# Side-chain swaps in a minibinder against a Bacteroidota cytochrome c domain-containing protein

Target sequence: MRIKLAIFGLGLMLLSNFSNAQTSVQGKSKQMLNGKKVYDMYCQACHQADGNGVPRLNPPLAGTVYVTGSKTRLIDIVLNGLTDPIEINGEEYNNPMAAHSFLTDQQIADVLTYIRNSFGNKAGTVSVAEVKKQRAKK

Starting binder sequence: MTEKQVDRAEELTDKLERDGRLTKKEEDAQPQLMNEVFLLTDDEETKEQLKAIFLELQHHGSLPRRSRRKLRRILRETRRIVRAQ

Predicted starting complex, target first:
């Protein structure tokens, strides 16, 4: 009788762990889905559906330190735009990127999560708290 | 989004028709109002129409008559959604 109760209790704990793992996957998947919607609306015209940009005009998003590196810098670029020339893989890009401060903190978190985990990137998520912190800097 | 924000978006559309473009302050407000509409809709056709309108305003600072008509229709539907909340 004691052995049967112990086996039953262990099985129940394993089922609980599966539920937690599924919830975590759905959360990131929701950011990716919502981030793609924001990307399609506001980013795709310049950076293209495949994230390769337009040579010498709009930089690629795949594998660059600007996308996969500092979250702080990336959030600031989206909030404030970028008018200074930058160099990516030996190519100079000096076409201005407009500020997108009209986007909500959630929209910026979702689209940057999408970008950082699309086009061959694997750089992790961006949280609303991280965006909110950067927006609070004047 | 509020019904006052829908009224504001309709006012900006009327100013575009009357004046051909918005003032600097109105240009700053317009993207936020369009984004509020984007957040409310689940209709993919409406999202594609909003994208085209947004790009035209960003590139030219104006809208042709057909695009203004589409925007007014979208705002009427947005008002229905807002009133149902």
């Amino acid at each position: 009788m004691r052995i049967k109760l112990a086996i039953f209790g262990l099985g129940l704990m394993l089922l609980s762990n599966f539920s937690n793992a599924q919830t975590s996957v759905q959360g990131k998947s929701k950011q990716m889905l919502n981030g793609k919607k924001v990307y399609d609306m506001y980013c795709q015209a310049c950076h293209q559906a495949d994230g390769n940009g337009v040579p010498r005009l709009n930089p690629p998003l795949a594998g660059t330190v600007y996308v996969t590196g500092s979250k702080t810098r990336l959030i600031d670029i989206v909030l404030n735009g970028l008018t200074d020339p930058i160099e990516i893989n030996g190519e100079e890009y000096n076409n201005p990127m407009a500020a997108h401060s009209f986007l909500t903190d959630q929209q910026i978190a979702d689209v940057l999560t999408y970008i950082r985990n699309s086009f061959g990137n694997k750089a992790g998520t961006v949280s609303v708290a991280e965006v909110k912190k950067q927006r609070a800097k004047k | 989004m509020t019904e006052k924000q829908v009224d504001r978006a309709e006012e900006l559309t009327d100013k575009l028709e009357r004046d051909g473009r918005l003032t600097k302050k109105e240009e700053d407000a317009q993207p936020q109002l369009m984004n509020e509409v984007f957040l409310l809709t689940d209709d993919e056709e409406t999202k594609e129409q909003l994208k085209a309108i947004f790009l035209e305003l960003q590139h030219h600072g104006s809208l042709p008559r057909r695009s203004r008509r589409k925007l007014r229709r979208i705002l009427r539907e947005t008002r229905r959604i807002v009133r149902a909340q």

The target was a cytochrome c domain-containing protein from Bacteroidota, or possibly one domain of it. Its site combined a helical stretch from K37 to C46, a loop around F102, and the nearby helical residue Q107. Target M41, Y42 and F102 offered nonpolar and aromatic surface, while K37, D40, Q44 and Q107 supplied charged and polar groups.

The 85-residue binder met this site with its second and third helices. Each design made one swap in the baseline, meaning the best binder up to that point. All structures and binding outcomes here were predicted by computation, and none was measured.

Design 1. With L50→I in helix 3, the binder was far less likely to bind, by the model. Binder L50 had rested against target M41, and the variant had no reliable predicted pose. Isoleucine matches leucine in size but branches nearer the backbone, so shape or helix preference may have mattered. The starting binder remained the baseline.

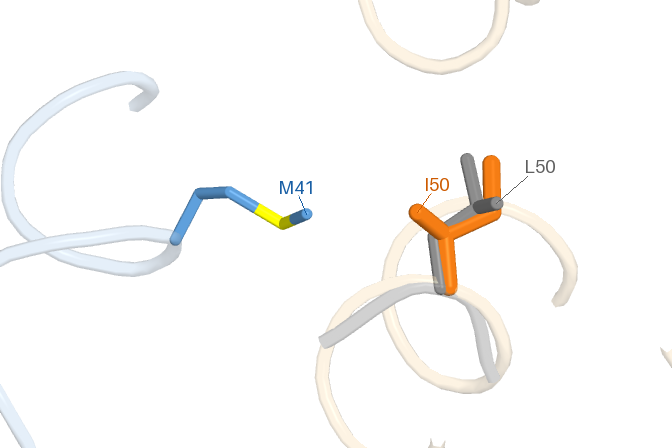
L50→I beside target M41, overlaid on the earlier design's pose, with the old side chain gray, the new one orange and the target residue blue. These views use one predicted model apiece and draw its polar contacts as dashes; the text goes by what most predictions agree on, which may be fewer bonds.

Design 2. N35→I in helix 2 made predicted binding far more likely. Binder N35 had hydrogen-bonded to target Y42 and Q107 and touched Y42 and F102. Isoleucine instead lay against target V38, M41 and Y42, suggesting that this patch suited a nonpolar side chain large enough to cover it. The pose also shifted: binder D28 reached target F102, the backbone of binder P31 hydrogen-bonded to target Y42, and binder Q32 bonded to the backbone of target F102. Binder L39 left target Q107, binder K51 lost its bond to the backbone of target D40, and a potentially repulsive pairing of binder K47 with target K37 disappeared. These changes may have shared in the gain. This design became the baseline.

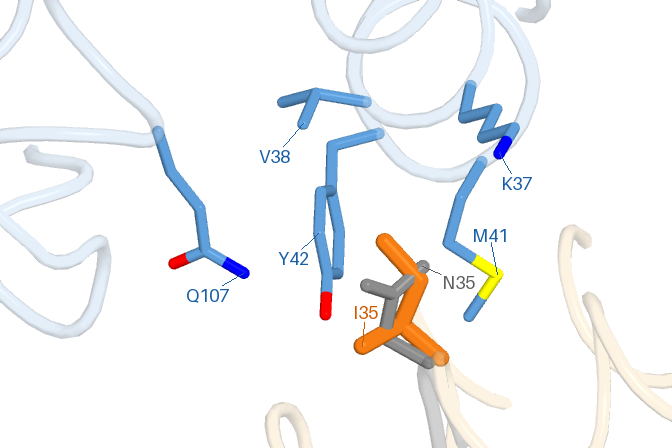
N35→I with target K37, V38, M41, Y42 and Q107, the earlier binder overlaid on the variant's pose.

Design 3. F54→V in helix 3 left the binder much less likely to bind in the model. The ring of binder F54 had spanned target M41, Y42 and F102, linking the site's helix and loop. Valine was probably too short to do so, and the variant could not be placed with confidence.

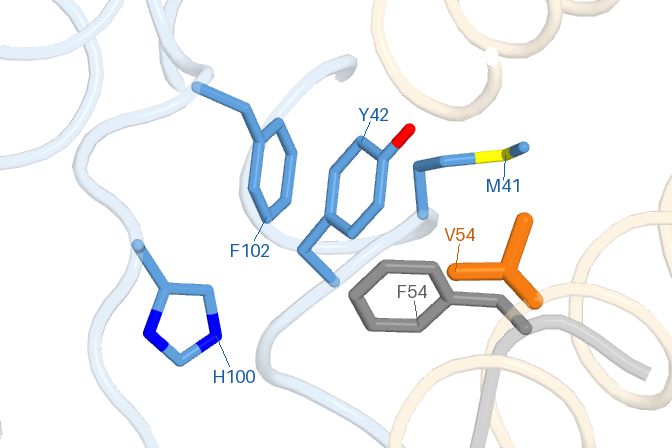
F54→V with target M41, Y42, H100 and F102.

Design 4. After L50→M, the modelled chance of binding fell steeply. Binder L50 only grazed target M41 in the baseline, yet methionine left no dependable pose. So slight a contact did not explain the loss. Together with the isoleucine result, it suggested that leucine's shape might support the binder's own packing.

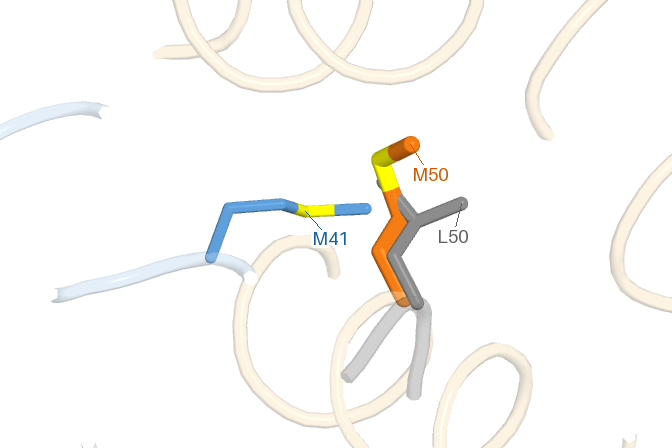
L50→M beside target M41.

Design 5. The model rated K51→Y, in helix 3, far less likely to bind. Binder K51 had lain against target M41 and hydrogen-bonded to target Q44, a dual role suited to a flexible carbon chain ending in an amine. Tyrosine's rigid ring may have been unable to serve both, and the pose became uncertain.

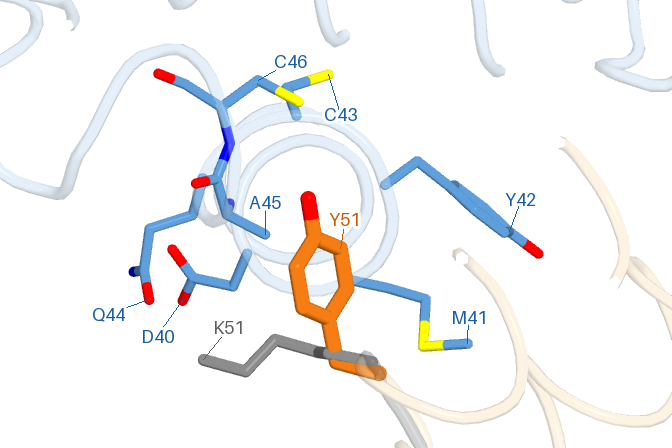
K51→Y with target D40 through C46, overlaid on the earlier design's pose.

Design 6. I35→V made binding much less likely, by the model. Binder I35 had touched target V38, M41 and Y42, whereas valine, just one carbon smaller, gave no trustworthy complex. Nonpolar character alone appeared insufficient without isoleucine's reach.

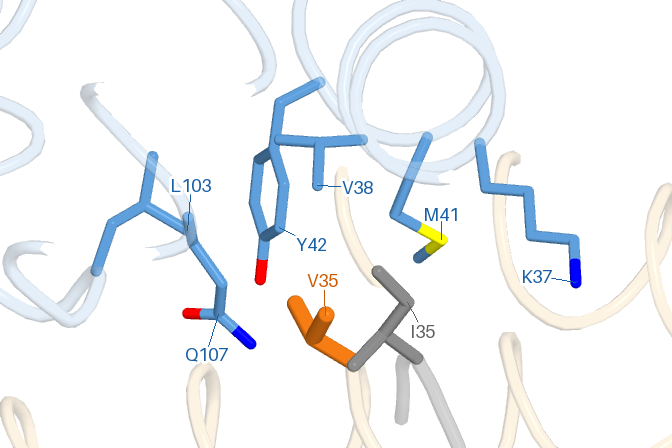
I35→V with target K37, V38, M41, Y42, L103 and Q107.

Design 7. Swapping Q32→G in helix 2 sharply lowered the predicted likelihood of binding. Binder Q32 had hydrogen-bonded to target Q107 and the backbone of target F102. Glycine has no side chain to make these bonds and tends to loosen helices, either of which could explain the unresolved pose.

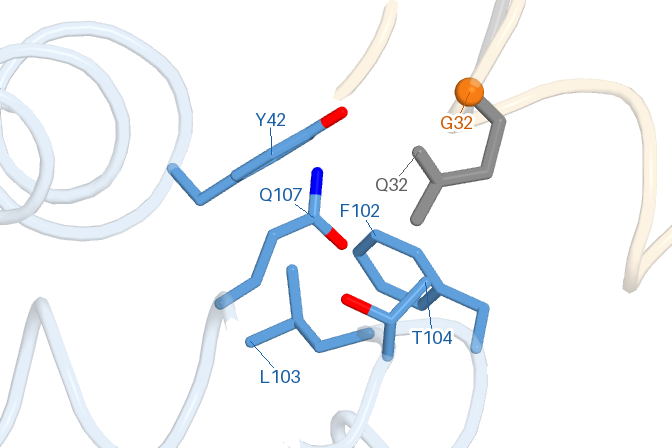
Q32→G with target Y42, F102, L103, T104 and Q107, overlaid on the earlier design's pose.

Design 8. A binder carrying K51→F was far less likely to bind, according to the model. Phenylalanine could in principle cover target M41, but it has no polar tip to replace lysine's bond to target Q44. As with tyrosine, no convincing pose emerged, suggesting that a ring fitted this position poorly.

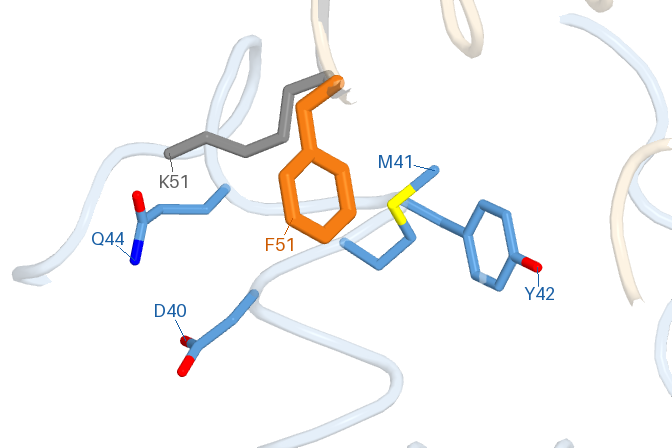
K51→F with target D40, M41, Y42 and Q44, overlaid on the earlier design's pose.

Design 9. With F54→M, predicted binding became much less likely. Methionine kept the contact with target M41 but lost those with Y42 and F102. Elsewhere, binder M34 separated from target M41, and binder I35 from target V38 and M41. The broad phenylalanine ring may therefore have helped seat helix 2 as well.

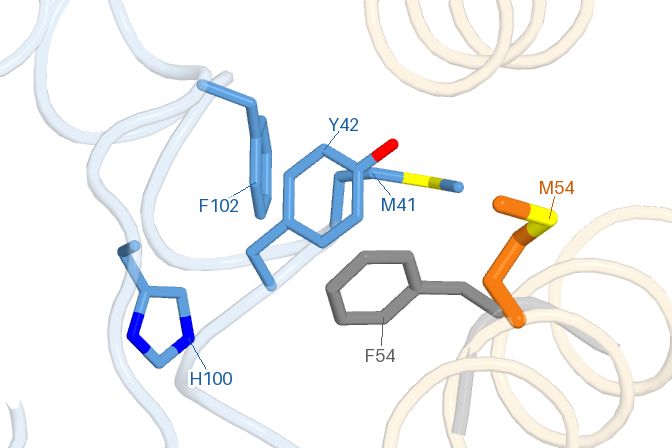
F54→M with target M41, Y42, H100 and F102.

Design 10. L39→A in helix 2 brought a large drop in the computed chance of binding. Binder L39 had leaned on target K37, presumably along the lysine's nonpolar stem. Alanine probably fell short of it, and the model found no reliable arrangement.

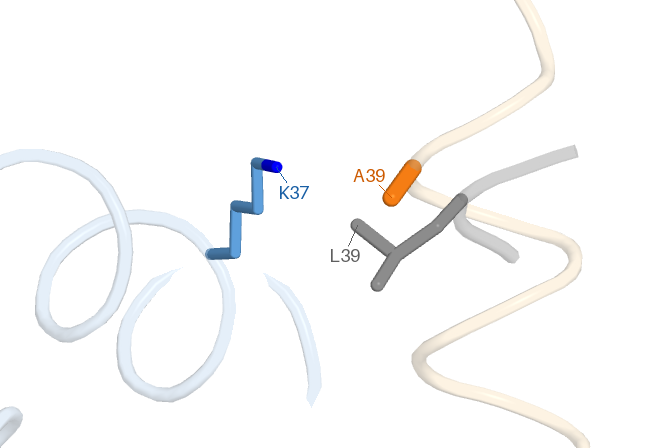
L39→A beside target K37.

Design 11. For F38→N in helix 2, the model judged binding far less likely. Binder F38 had covered target D40 and M41, while the variant's placement was uncertain. A small polar amide was probably a poor substitute for a ring beside methionine.

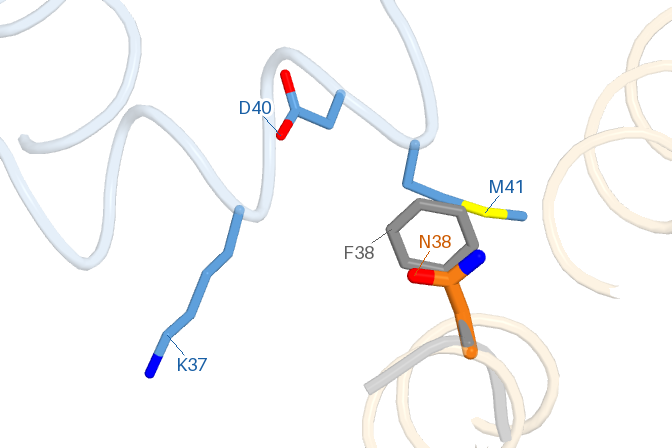
F38→N with target K37, D40 and M41, overlaid on the earlier design's pose.

Design 12. Q32→D was much less likely to bind, by the model. No dependable pose remained to show the bonds from binder Q32 to target F102 and Q107. Aspartate is shorter than glutamine, and its charged side chain cannot donate a hydrogen bond. Like the glycine result, this suggested a need for the long, neutral amide.

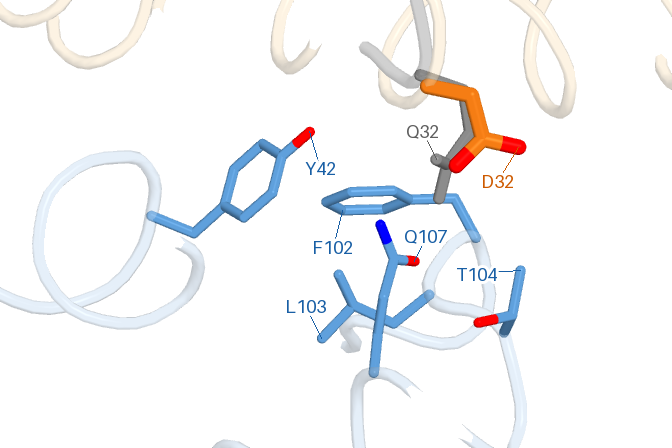
Q32→D with target Y42, F102, L103, T104 and Q107, overlaid on the earlier design's pose.

Design 13. F54→S greatly reduced the modelled likelihood of binding. Small, polar serine offered little to replace the ring's contacts with target M41, Y42 and F102, and the complex was left unresolved. Taken with valine and methionine, it pointed to a preference for a large aromatic surface.

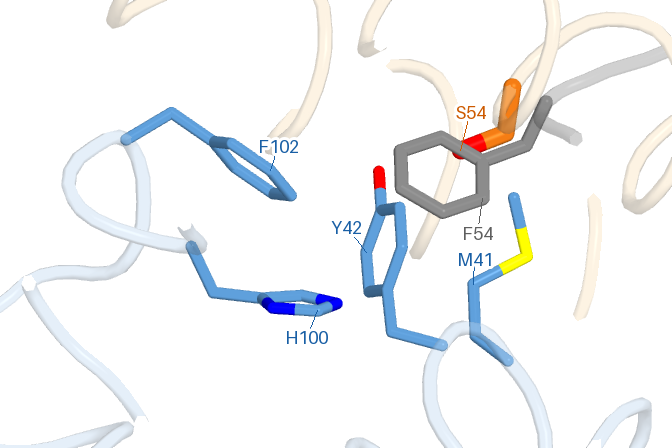
F54→S with target M41, Y42, H100 and F102.

Design 14. After V37→L in helix 2, the binder was predicted to be far less likely to bind. Binder V37 had no consistent contact with the target, so the interface did not explain why the pose became unreliable. The larger leucine may have disturbed packing within the binder.

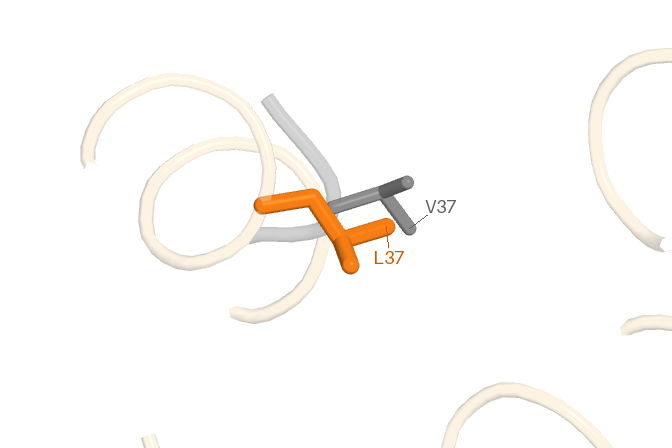
V37→L, with no target residue near enough to be drawn.

Design 15. P31→F in helix 2 made the binder more likely to bind, by the model. Like the proline, binder F31 touched target F102 and hydrogen-bonded through its backbone to target Y42. The unchanged partners left the cause open, although a ring may have met target F102 more fully, or removing proline may have steadied the helix. This design, which retained N35→I, became the baseline.

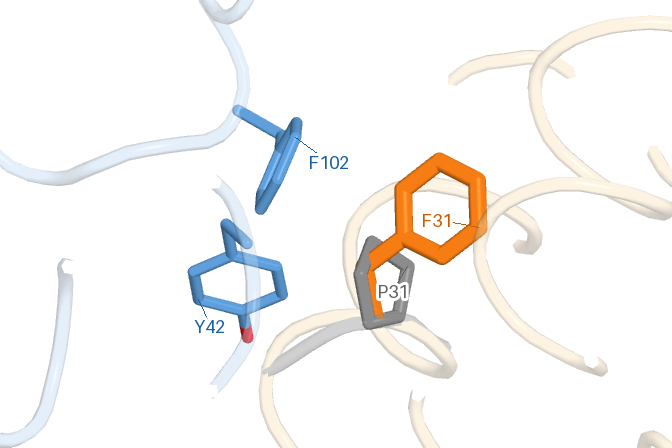
P31→F with target Y42 and F102.

Design 16. With Q32→Y, the computed chance of binding dropped sharply. Binder Q32 had still bonded to target Q107 and the backbone of target F102, and the variant could not be placed reliably. Tyrosine can form hydrogen bonds, but its bulky ring probably could not reproduce the amide's geometry.

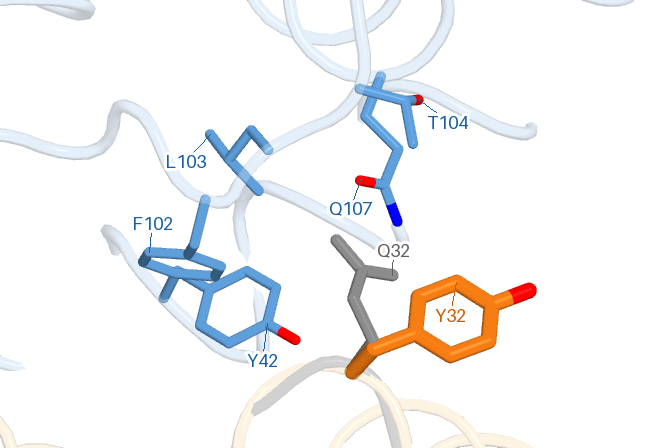
Q32→Y with target Y42, F102, L103, T104 and Q107, overlaid on the earlier design's pose.

Design 17. The model found M34→V, in helix 2, much less likely to bind. Binder M34 had nestled against target M41. Valine is shorter and less suited to helices, either of which might account for the lack of a convincing pose.

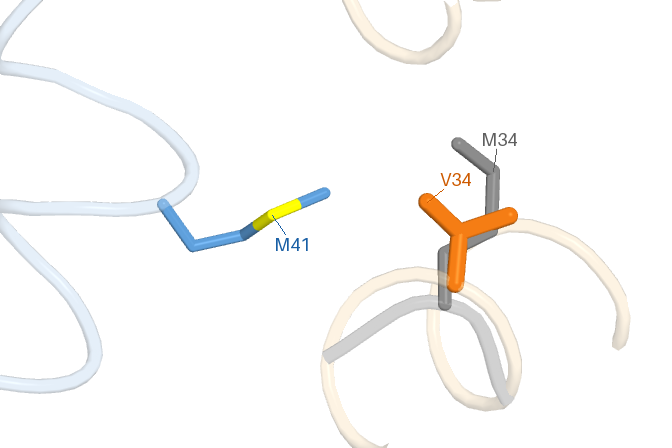
M34→V beside target M41, overlaid on the earlier design's pose.

Design 18. L39→R made predicted binding far less likely. The swap put a positive charge where binder L39 had touched the positively charged target K37, and no trustworthy pose resulted. Repulsion may have contributed, though the alanine result suggested that losing leucine's packing was itself costly.

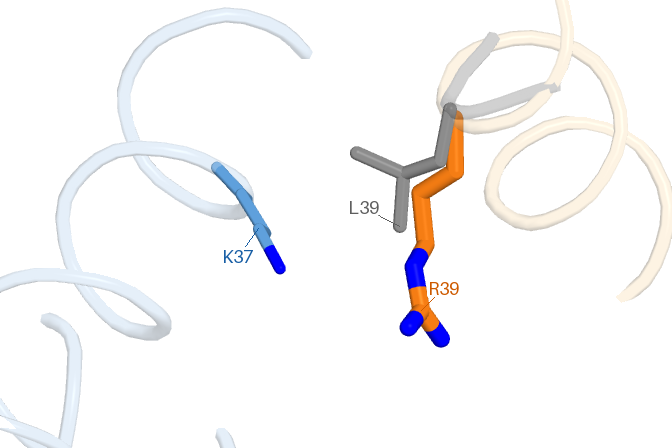
L39→R beside target K37, overlaid on the earlier design's pose.

The best binder overall was design 15, carrying P31→F/N35→I. By the model, it was far more likely to bind than the starting binder, and its interface was predicted with confidence.

Final binder sequence: MTEKQVDRAEELTDKLERDGRLTKKEEDAQFQLMIEVFLLTDDEETKEQLKAIFLELQHHGSLPRRSRRKLRRILRETRRIVRAQ

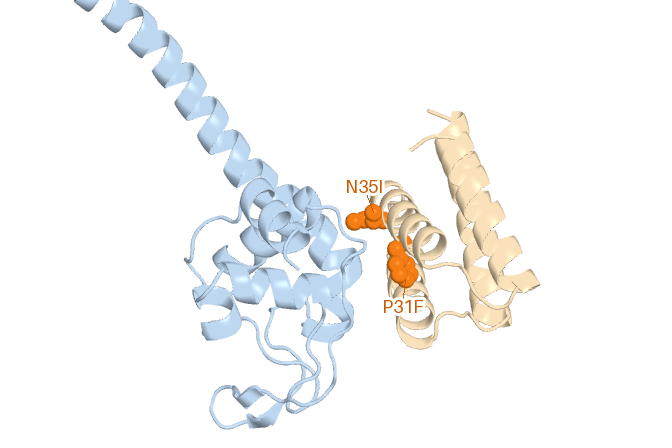
The final complex, with the target pale blue, the binder pale orange and the side chains from P31→F/N35→I as orange spheres.

The predictions favored a binder that covered target M41, Y42 and F102 with closely fitting nonpolar side chains. Isoleucine at binder position 35 reached target V38, M41 and Y42, phenylalanine at 54 bridged the site's helix and loop, and phenylalanine at 31 met target F102. Binder M34, F38 and L50 added further cover around target M41, while binder L39 supplied an uncharged surface for target K37.

Around this core, the predictions favored long, flexible hydrogen-bonding side chains: glutamine at binder position 32 for target Q107 and the F102 backbone, and lysine at 51 for target Q44. Binder D28 also touched target F102, and binder Q58 touched target A98 and bonded to H100 and the A99 backbone, but neither binder position was varied.

The changes to avoid, by the model, were smaller side chains at binder positions 34, 35, 38, 39 and 54, rings at 32 or 51, glycine or aspartate at 32, and arginine facing target K37. Even conservative swaps at binder V37 and L50 were strongly disfavored, so having little contact with the target did not make a position safe to change.